# Minibinder mutations against bifunctional 4-hydroxy-2-oxoglutarate aldolase/2-dehydro-3-deoxy-phosphogluconate aldolase

Target sequence: MSRESTLKRVLDCGIVAVVRSESGEQLTEVVRALADGGVTAAEITFTVPGATEVIRAVREAMGDRIVLGAGTVLDPETARAALLAGAEFLVSPTVNTEVITLCRRYDKAIMPGAFTPTEVLSAWEAGADIVKIFPADVGGPSYLKALRGPLPQVRVMPTGGVDLNTAESFLKAGACCLGVGSSLVEPAAIRSGDFSRIRSLAEQYVAIVRRFRGD

Starting binder sequence: HSRRRRRYSSEELRAELERAENDHQNALRRAQQAFRALQASPNGNDPRLKAQLQAAKMELWIAEQRFDDVEMEVADQADDDDDDLADLLRRVRS

Computed backbone of the complex, before any changes:
């Protein structure tokens, strides 16, 4: 899938699920539950054991139902492995220009993590498609709004501490989409195989986005 | 080699989850304080305050990962008929 198509699908969804687990088991069913609930964008973090195998398996099982990315991408070697496994976008915790360049070379979306205004501008100028603002709850929605004031052209995705109680506030502050981790992809639900719980949460996040957008 | 051995009492798991939750909230507060200190500095560029913010963000990330891991351990035992652990999991996520 092209960078442009990936970005359109991520922005249309409004939620990127951050999938982290101590085990790669059951993560296909987690992603299926997310998609069934309307969250059609997800990243598998590279802290997951066997992350490339998990990405490949989820990609094969889900097909076009999900826009699948890789997170916690720290270097070009990891970036290339993730793309070869079938990742359609990459998320990095820092601004790494080599990773950004590699993504551009292969026409893949890249979402570097940043926090300070200098970091955000550096990520954007280096070619970020979306700048992940992390950890978002450290500054809150008011910081996101303040950051967006001088940089309205920068697409920002707050991540870290985004939950059902804060999601609308971050959207109002100018988020183009939300990165949502354990408050959607709950560790307990993964462990117990409670995929209906994950689907139900996905439905609630999507409803917040749709209501905010007037869909 | 498995960390999944059932080595803890329900009381120990409750205490560990509560500790992990408190550590996460404390790490968040410390990161917020470090951010405010950087914002209050004359140029917002003090290298020492930048380093403190980066360290606090790392500690927050670690605390979040630990909290998730402990929650997973508690969920594993709650599925074995421990209603008190199940109630604790619901409170933490409410």
């Amino acid at each position: 899938m092209s960078r442009e198509s990936t970005l359109k699908r991520v922005l249309d969804c409004g939620i990127v699920a951050v999938v982290r687990s101590e085990s790669g088991e059951q993560l296909t069913e987690v992603v299926r539950a997310l998609a069934d609930g309307g969250v059609t964008a997800a990243e598998i973090t590279f802290t997951v054991p066997g992350a490339t195998e998990v990405i490949r398996a989820v990609r094969e099982a889900m097909g076009d139902r999900i826009v699948l990315g890789a997170g916690t991408v720290l270097d070009p070697e990891t970036a290339r492995a993730a793309l070869l496994a079938g990742a359609e976008f990459l998320v990095s915790p820092t601004v790494n220009t080599e990773v950004i360049t590699l993504c551009r070379r292969y026409d893949k979306a890249i979402m570097p993590g940043a926090f300070t205004p200098t970091e955000v501008l550096s990520a954007w100028e280096a070619g970020a498609d979306i700048v992940k603002i992390f950890p978002a709850d450290v500054g809150g929605p008011s910081y996101l709004k303040a950051l967006r004031g001088p940089l309205p052209q920068v697409r920002v995705m707050p991540t870290g501490g985004v939950d059902l109680n804060t999601a609308e506030s971050f959207l109002k502050a100018g988020a183009c989409c939300l990165g949502v981790g354990s408050s959607l992809v709950e560790p307990a639900a993964i462990r117990s195989g409670d995929f209906s719980r994950i689907r139900s949460l996905a439905e609630q996040y999507v409803a917040i986005v749709r209501r905010f957008r007037g869909d | 080699h498995s960390r999944r051995r059932r080595r803890y009492s329900s009381e120990e798991l409750r205490a560990e989850l509560e500790r992990a939750e408190n550590d996460h909230q404390n790490a968040l507060r410390r990161a917020q304080q470090a951010f405010r200190a950087l914002q209050a500095s004359p140029n917002g560029n003090d290298p020492r305050l930048k380093a403190q913010l980066q360290a606090a963000k790392m500690e927050l990330w670690i605390a979040e990962q630990r909290f998730d891991d402990v929650e997973m351990e508690v969920a594993d035992q709650a599925d074995d008929d421990d209603d008190d652990l199940a109630d604790l999991l619901r409170r933490v996520r409410s």

All structures are modelled, and all effects on binding are predicted from them rather than measured.

## 1. Q32N+K57P+E71K

In the starting binder, the first parent sequence, Q32 hydrogen-bonds to the backbone of target D137, K57 lies against target P135, and E71 touches target P187 and bonds to the A188 backbone. The candidate ranks worse and is dropped.

The binder shifts: N32 adds a backbone bond to target G139 and P57 reaches target F134, but K71 loses target A188. Proline may distort helix 2, though its effect is not isolated.

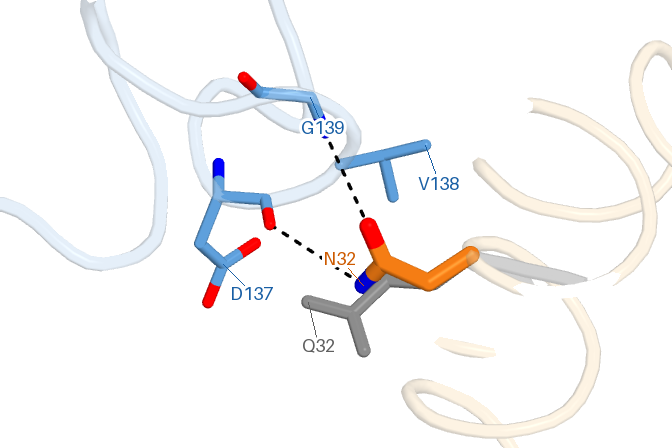
Binder Q32N, with the old side chain gray, the new one orange, and target D137, V138 and G139 blue. Only one of the repeated predictions is pictured each time, with dashes for its possible hydrogen bonds; the description keeps to bonds found in a majority of the models.

## 2. L28I+E71M+D79L

Binder L28 rests against target D137 and V138, E71 bonds to the target's A188 backbone, and loop residue D79 grazes target S192. The combination is predicted to be very damaging.

The model cannot place the binder reliably. One possible cause is that methionine cannot reproduce the carboxylate's hydrogen bond.

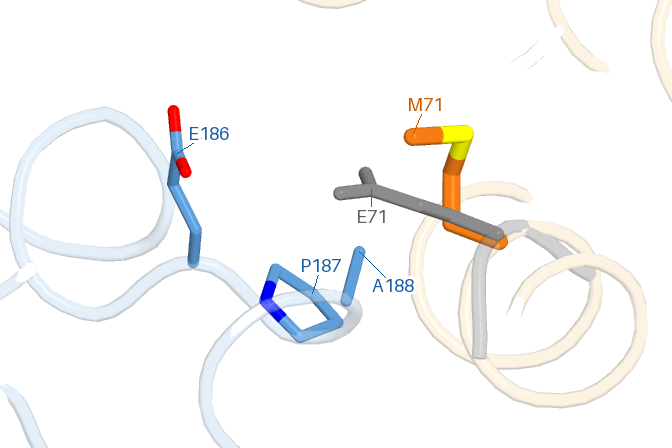
Binder E71M beside target E186, P187 and A188.

## 3. R4N+Q32R+D69L

Binder R4 has no lasting target contact, Q32 bonds to the target's D137 backbone, and D69 forms a salt bridge with target R20 while close to target E22. By the model, this candidate is far less likely to bind.

No dependable pose emerges. Leucine would remove any repulsion from target E22 but also the salt bridge, and arginine may be too long to replace binder Q32.

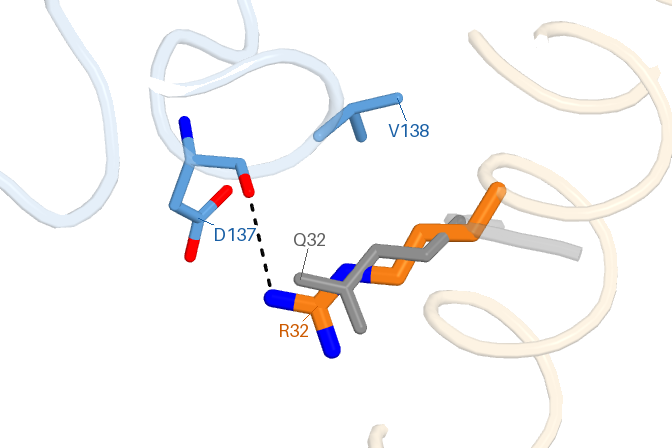
Binder Q32R near target D137 and V138.

## 4. Q32K+L60N+Q65I

Binder Q32 meets target D137 and V138, L60 covers target P135, and Q65 hydrogen-bonds to target R20. These mutations are expected to hurt badly.

The binder's position becomes uncertain. The chemistry looks mismatched: asparagine brings a polar group to a nonpolar proline ring, while isoleucine's side chain cannot hydrogen-bond to arginine.

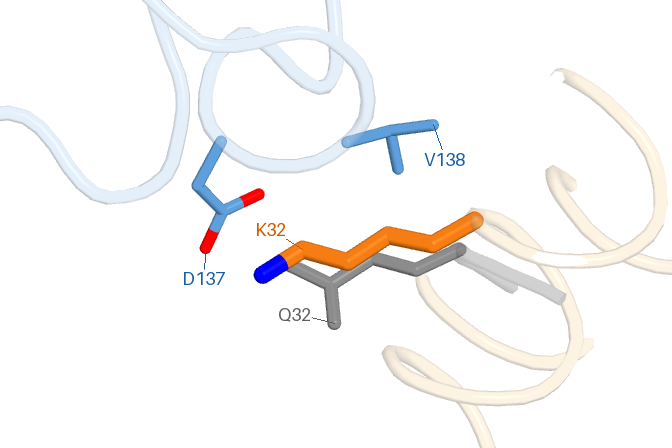
Binder Q32K with target D137 and V138.

## 5. L60F+D79Y+R93Y

Binder L60 touches target P135, D79 skims target S192, and R93 on helix 3 bonds to the target's S182 backbone and touches its E186. The candidate ranks far worse.

Binder F60 still meets target P135, and Y79 finds no stable partner. Y93 trades target S182 for the A188 backbone, which binder E71 loses. The tyrosine may displace E71, but the contacts do not clearly explain so large a drop.

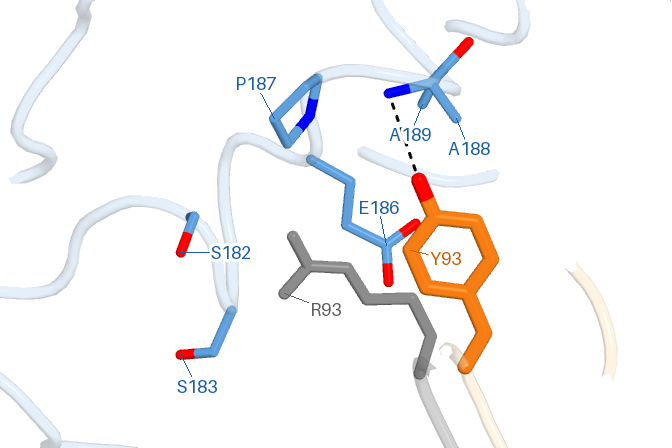
Binder R93Y among target S182, E186 and A188.

## 6. K57E+Q65M+R93P

In the parent sequence, K57 contacts target P135, Q65 bonds to target R20, and R93 bonds to target S182. The set is predicted to destabilize the complex severely.

The model settles on no arrangement. Binder E57 could be repelled by target E119, and neither methionine nor proline is likely to replace the old hydrogen bonds.

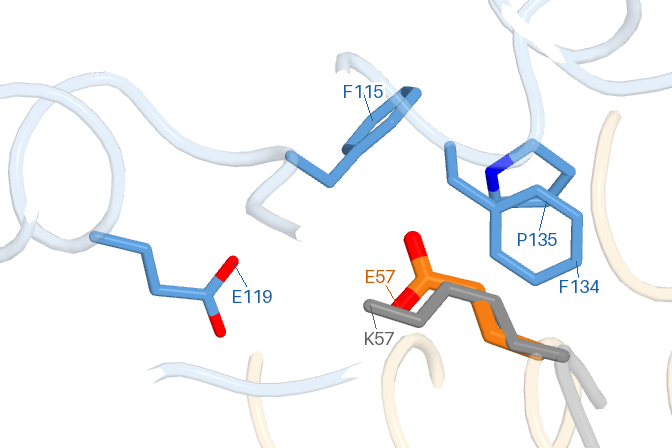
Binder K57E near target F115, E119, F134 and P135.

## 7. Q32A+W61Y+A75Y

Binder Q32 bonds to target D137, W61 leans on target F134, and A75 sits against target A188 and R191. This candidate is much less likely to bind, according to the model.

There is no trustworthy pose to inspect. Alanine cannot supply glutamine's side-chain bond, and tyrosine may be too bulky for binder position 75.

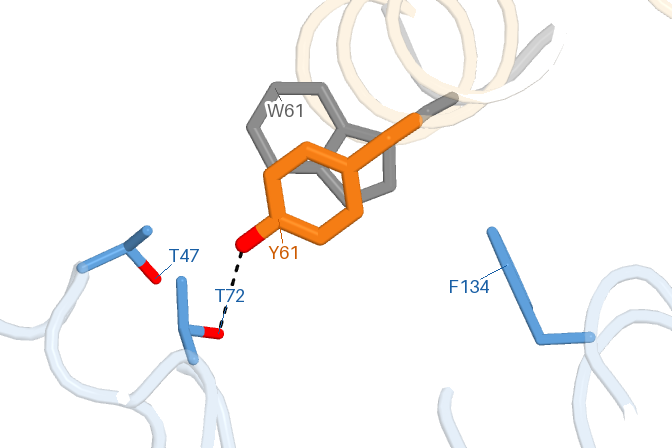
Binder W61Y beside target T47, T72 and F134.

## 8. Q54R+K57F+R93H

Binder Q54 hydrogen-bonds to target E119, K57 touches target P135, and R93 engages target S182 and E186. The mutations are predicted to stabilize the complex, and the candidate becomes the parent sequence.

Binder R54 now forms a salt bridge with target E119, and F57 spreads across target F115, P135 and V138. H93 keeps only target E186, and binder A31 loses target V138. The charge pair and the aromatic ring on a hydrophobic patch plausibly outweigh those losses, although no single mutation can be credited.

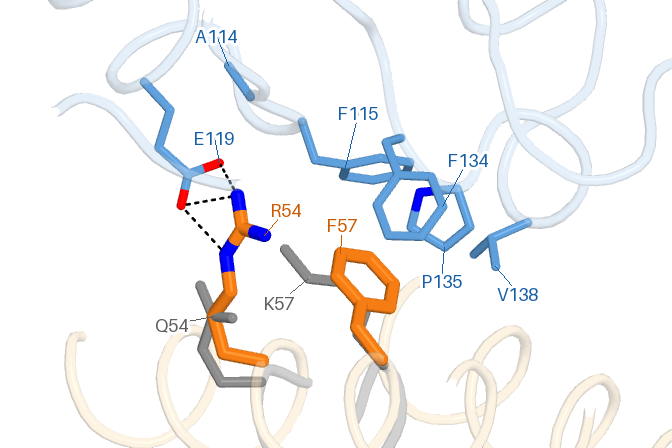
Binder Q54R+K57F with target F115, E119, P135 and V138.

## 9. E11R+E16M+N43G

Binder E11 and E16 lie on helix 1 and N43 in a loop, all without persistent target contact. The set is predicted to be advantageous and is carried into the parent sequence.

The new residues also stay off the target, while binder H93 gains a bond to the target's S182 backbone. The contacts give no direct explanation. Less negative charge or a more relaxed loop might contribute.

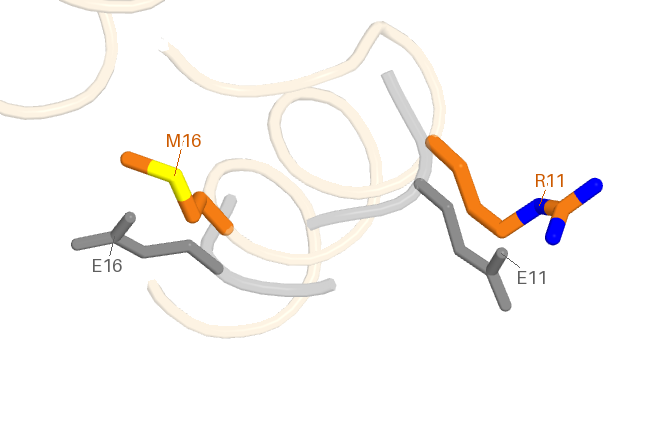
Binder E11R+E16M, with no target residue close enough to draw.

## 10. R3Q+L28M+E64Q

Binder L28 contacts target D137 and V138, while R3 and E64 only brush target E22 and F134, respectively. The candidate ranks far worse than the parent sequence.

Its placement is unreliable, and the old contacts hardly explain such a cost for mild substitutions. Flexible methionine may fit target V138 less well than leucine.

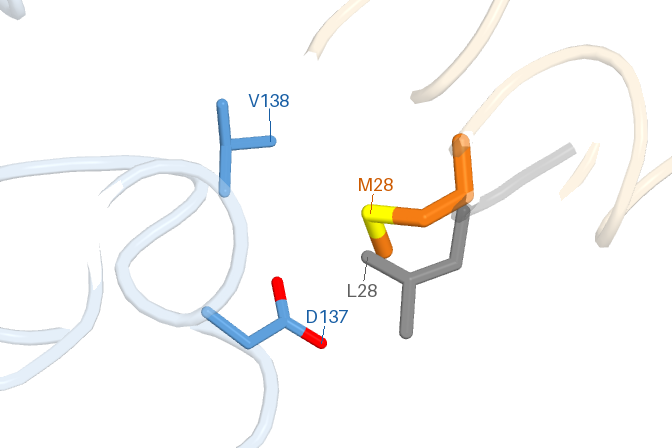
Binder L28M next to target D137 and V138.

## 11. F35L+F57I+Q65E

Binder F35 nestles among target F115, V138, G139 and Y143, F57 covers target F115, P135 and V138, and Q65 bonds to target R20. The mutations are expected to hurt and are not kept.

Binder L35 loses target G139, I57 loses target V138, and E65 retains only a backbone bond with target R20, forming no salt bridge despite its charge. The smaller aliphatic side chains probably cover the hydrophobic patch less fully than the rings.

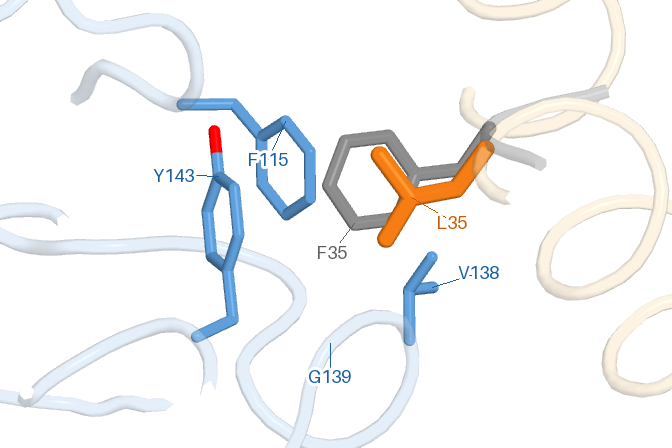
Binder F35L among target F115, V138, G139 and Y143.

## 12. F35D+R54L+S94P

Binder F35 occupies the patch around target F115, R54 pairs with target E119, and terminal S94 just reaches target N165. The combination is predicted to destabilize the complex greatly.

No clear binding mode remains. Likely costs are an aspartate facing nonpolar surface and a leucine that cannot form the salt bridge.

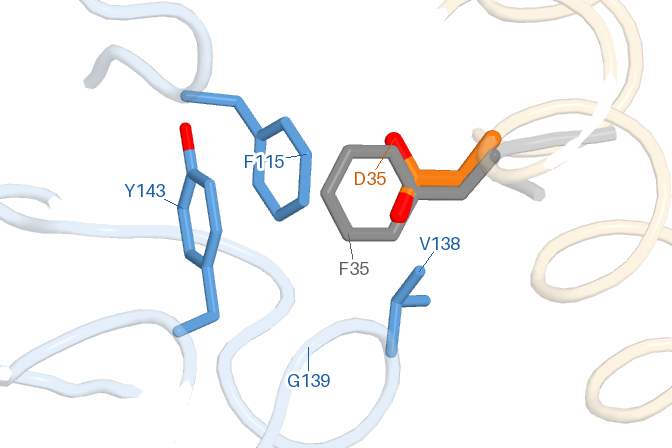
Binder F35D with target F115, V138, G139 and Y143.

## 13. F35P+F57M+H93V

Binder F35 and F57 share target F115 and V138, and H93 bonds to the target's S182 backbone. The model finds this candidate far less likely to bind.

The new contacts cannot be read with confidence. Removing both phenyl rings probably weakens hydrophobic packing, and proline may also disrupt helix 1.

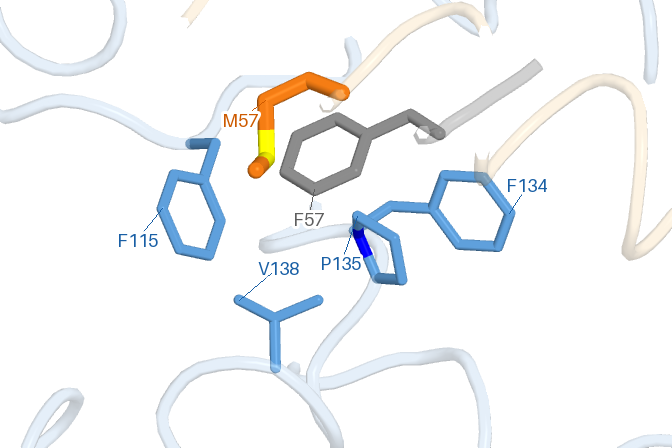
Binder F57M near target F115, F134, P135 and V138.

## 14. L53Y+L89I+R90E

Binder L53 lies against target F115 and L89 against target A188, while R90 has no regular target partner. The set is predicted to be highly damaging.

The docking geometry is left unresolved. Tyrosine may crowd target F115, and β-branched isoleucine may suit helix 3 less well than leucine.

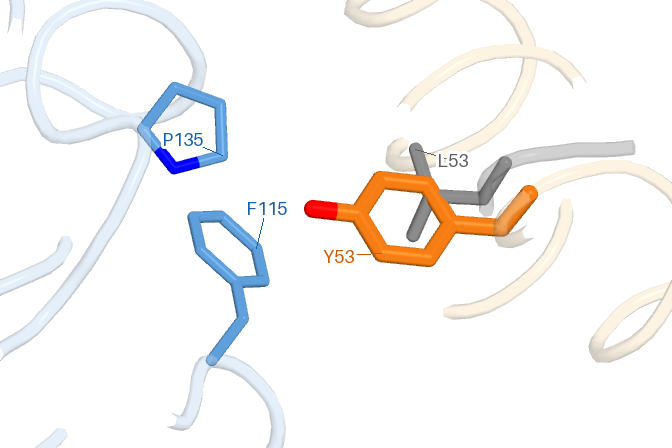
Binder L53Y beside target F115 and P135.

## 15. F35M+W61F+E71L

Binder F35 sits in the target's hydrophobic patch, W61 contacts target F134, and E71 bonds to the target's A188 backbone. The candidate ranks much worse.

The model offers no reliable complex. Methionine and phenylalanine stay hydrophobic but may lack the shape and reach of the residues they replace, and leucine forfeits the side-chain hydrogen bond.

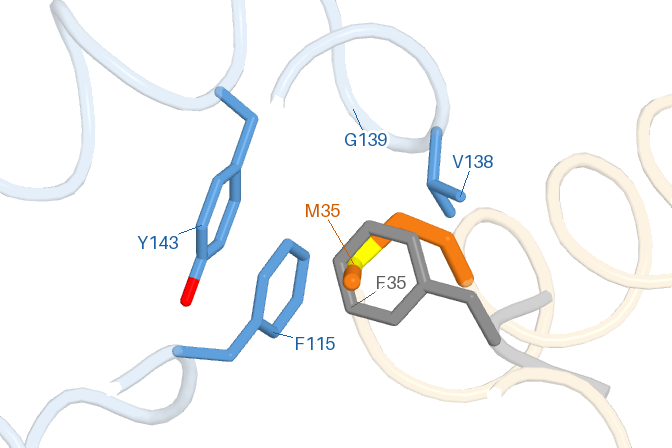
Binder F35M near target F115, V138, G139 and Y143.

## 16. D68F+L89Y+R90Y

Binder D68 forms a salt bridge with target R20 and touches target P187, L89 meets target A188, and R90 makes no sustained target contact. These mutations are expected to hurt severely.

The binder has no well-defined position. Phenylalanine cannot pair with arginine as aspartate does, and the added rings may overcrowd the area around target P187 and A188.

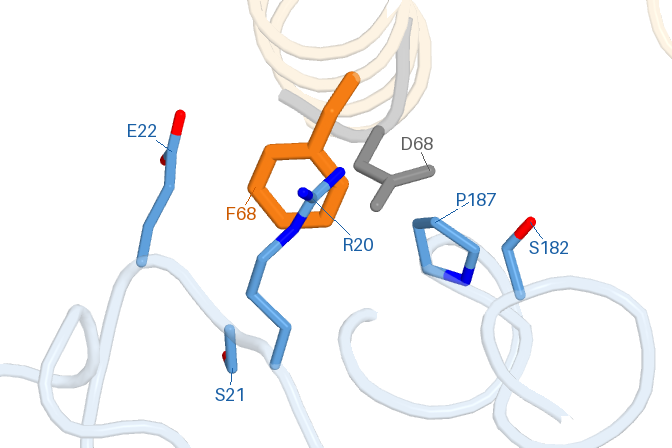
Binder D68F with target R20, E22, S182 and P187.

## The resulting design

The best design is candidate 9, which carries E11R+E16M+N43G+Q54R+K57F+R93H. It ranks better than the start, and its interface is confidently predicted.

Final binder sequence: HSRRRRRYSSRELRAMLERAENDHQNALRRAQQAFRALQASPGGNDPRLKAQLRAAFMELWIAEQRFDDVEMEVADQADDDDDDLADLLRRVHS

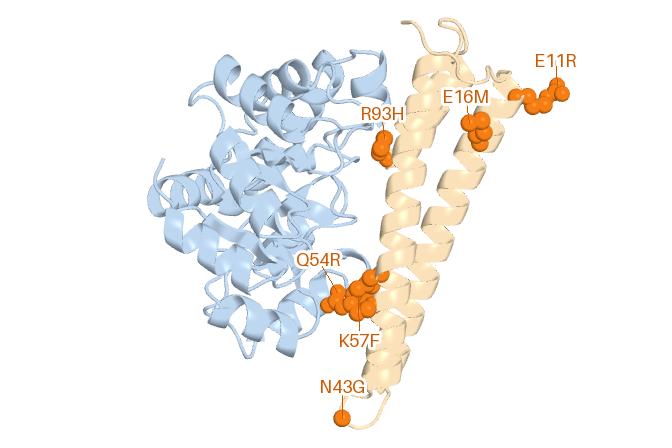
The final complex, with the target pale blue, the binder pale orange and side chains that differ from the start as orange spheres.

## What the predictions favor

The predictions favor aromatic cover of the target patch formed by F115, F134, P135, V138 and Y143. Binder F35, F57 and W61 provide it, flanked by leucines at 28, 53 and 60.

Around that patch they favor complementary charges: binder R54 for target E119, binder D68 and D69 for target R20, and binder D76 for target R191. Binder Q32, E71 and H93 offer polar side chains to the target backbone at D137, A188 and S182, respectively, and Q65 offers an amide to target R20. Nonpolar binder M72, small A75 and L89 line the target helix spanning P187 to R191.

Because the mutations come in groups, lessons for single positions remain inferences. The predictions argue against shrinking the aromatic residues, putting charge on the hydrophobic patch, placing proline in interface helices, replacing hydrogen-bonding residues with nonpolar ones, and adding bulky rings at binder 53, 68, 75 or 89. Positions away from the interface can matter too, as one favorable set lies entirely outside it.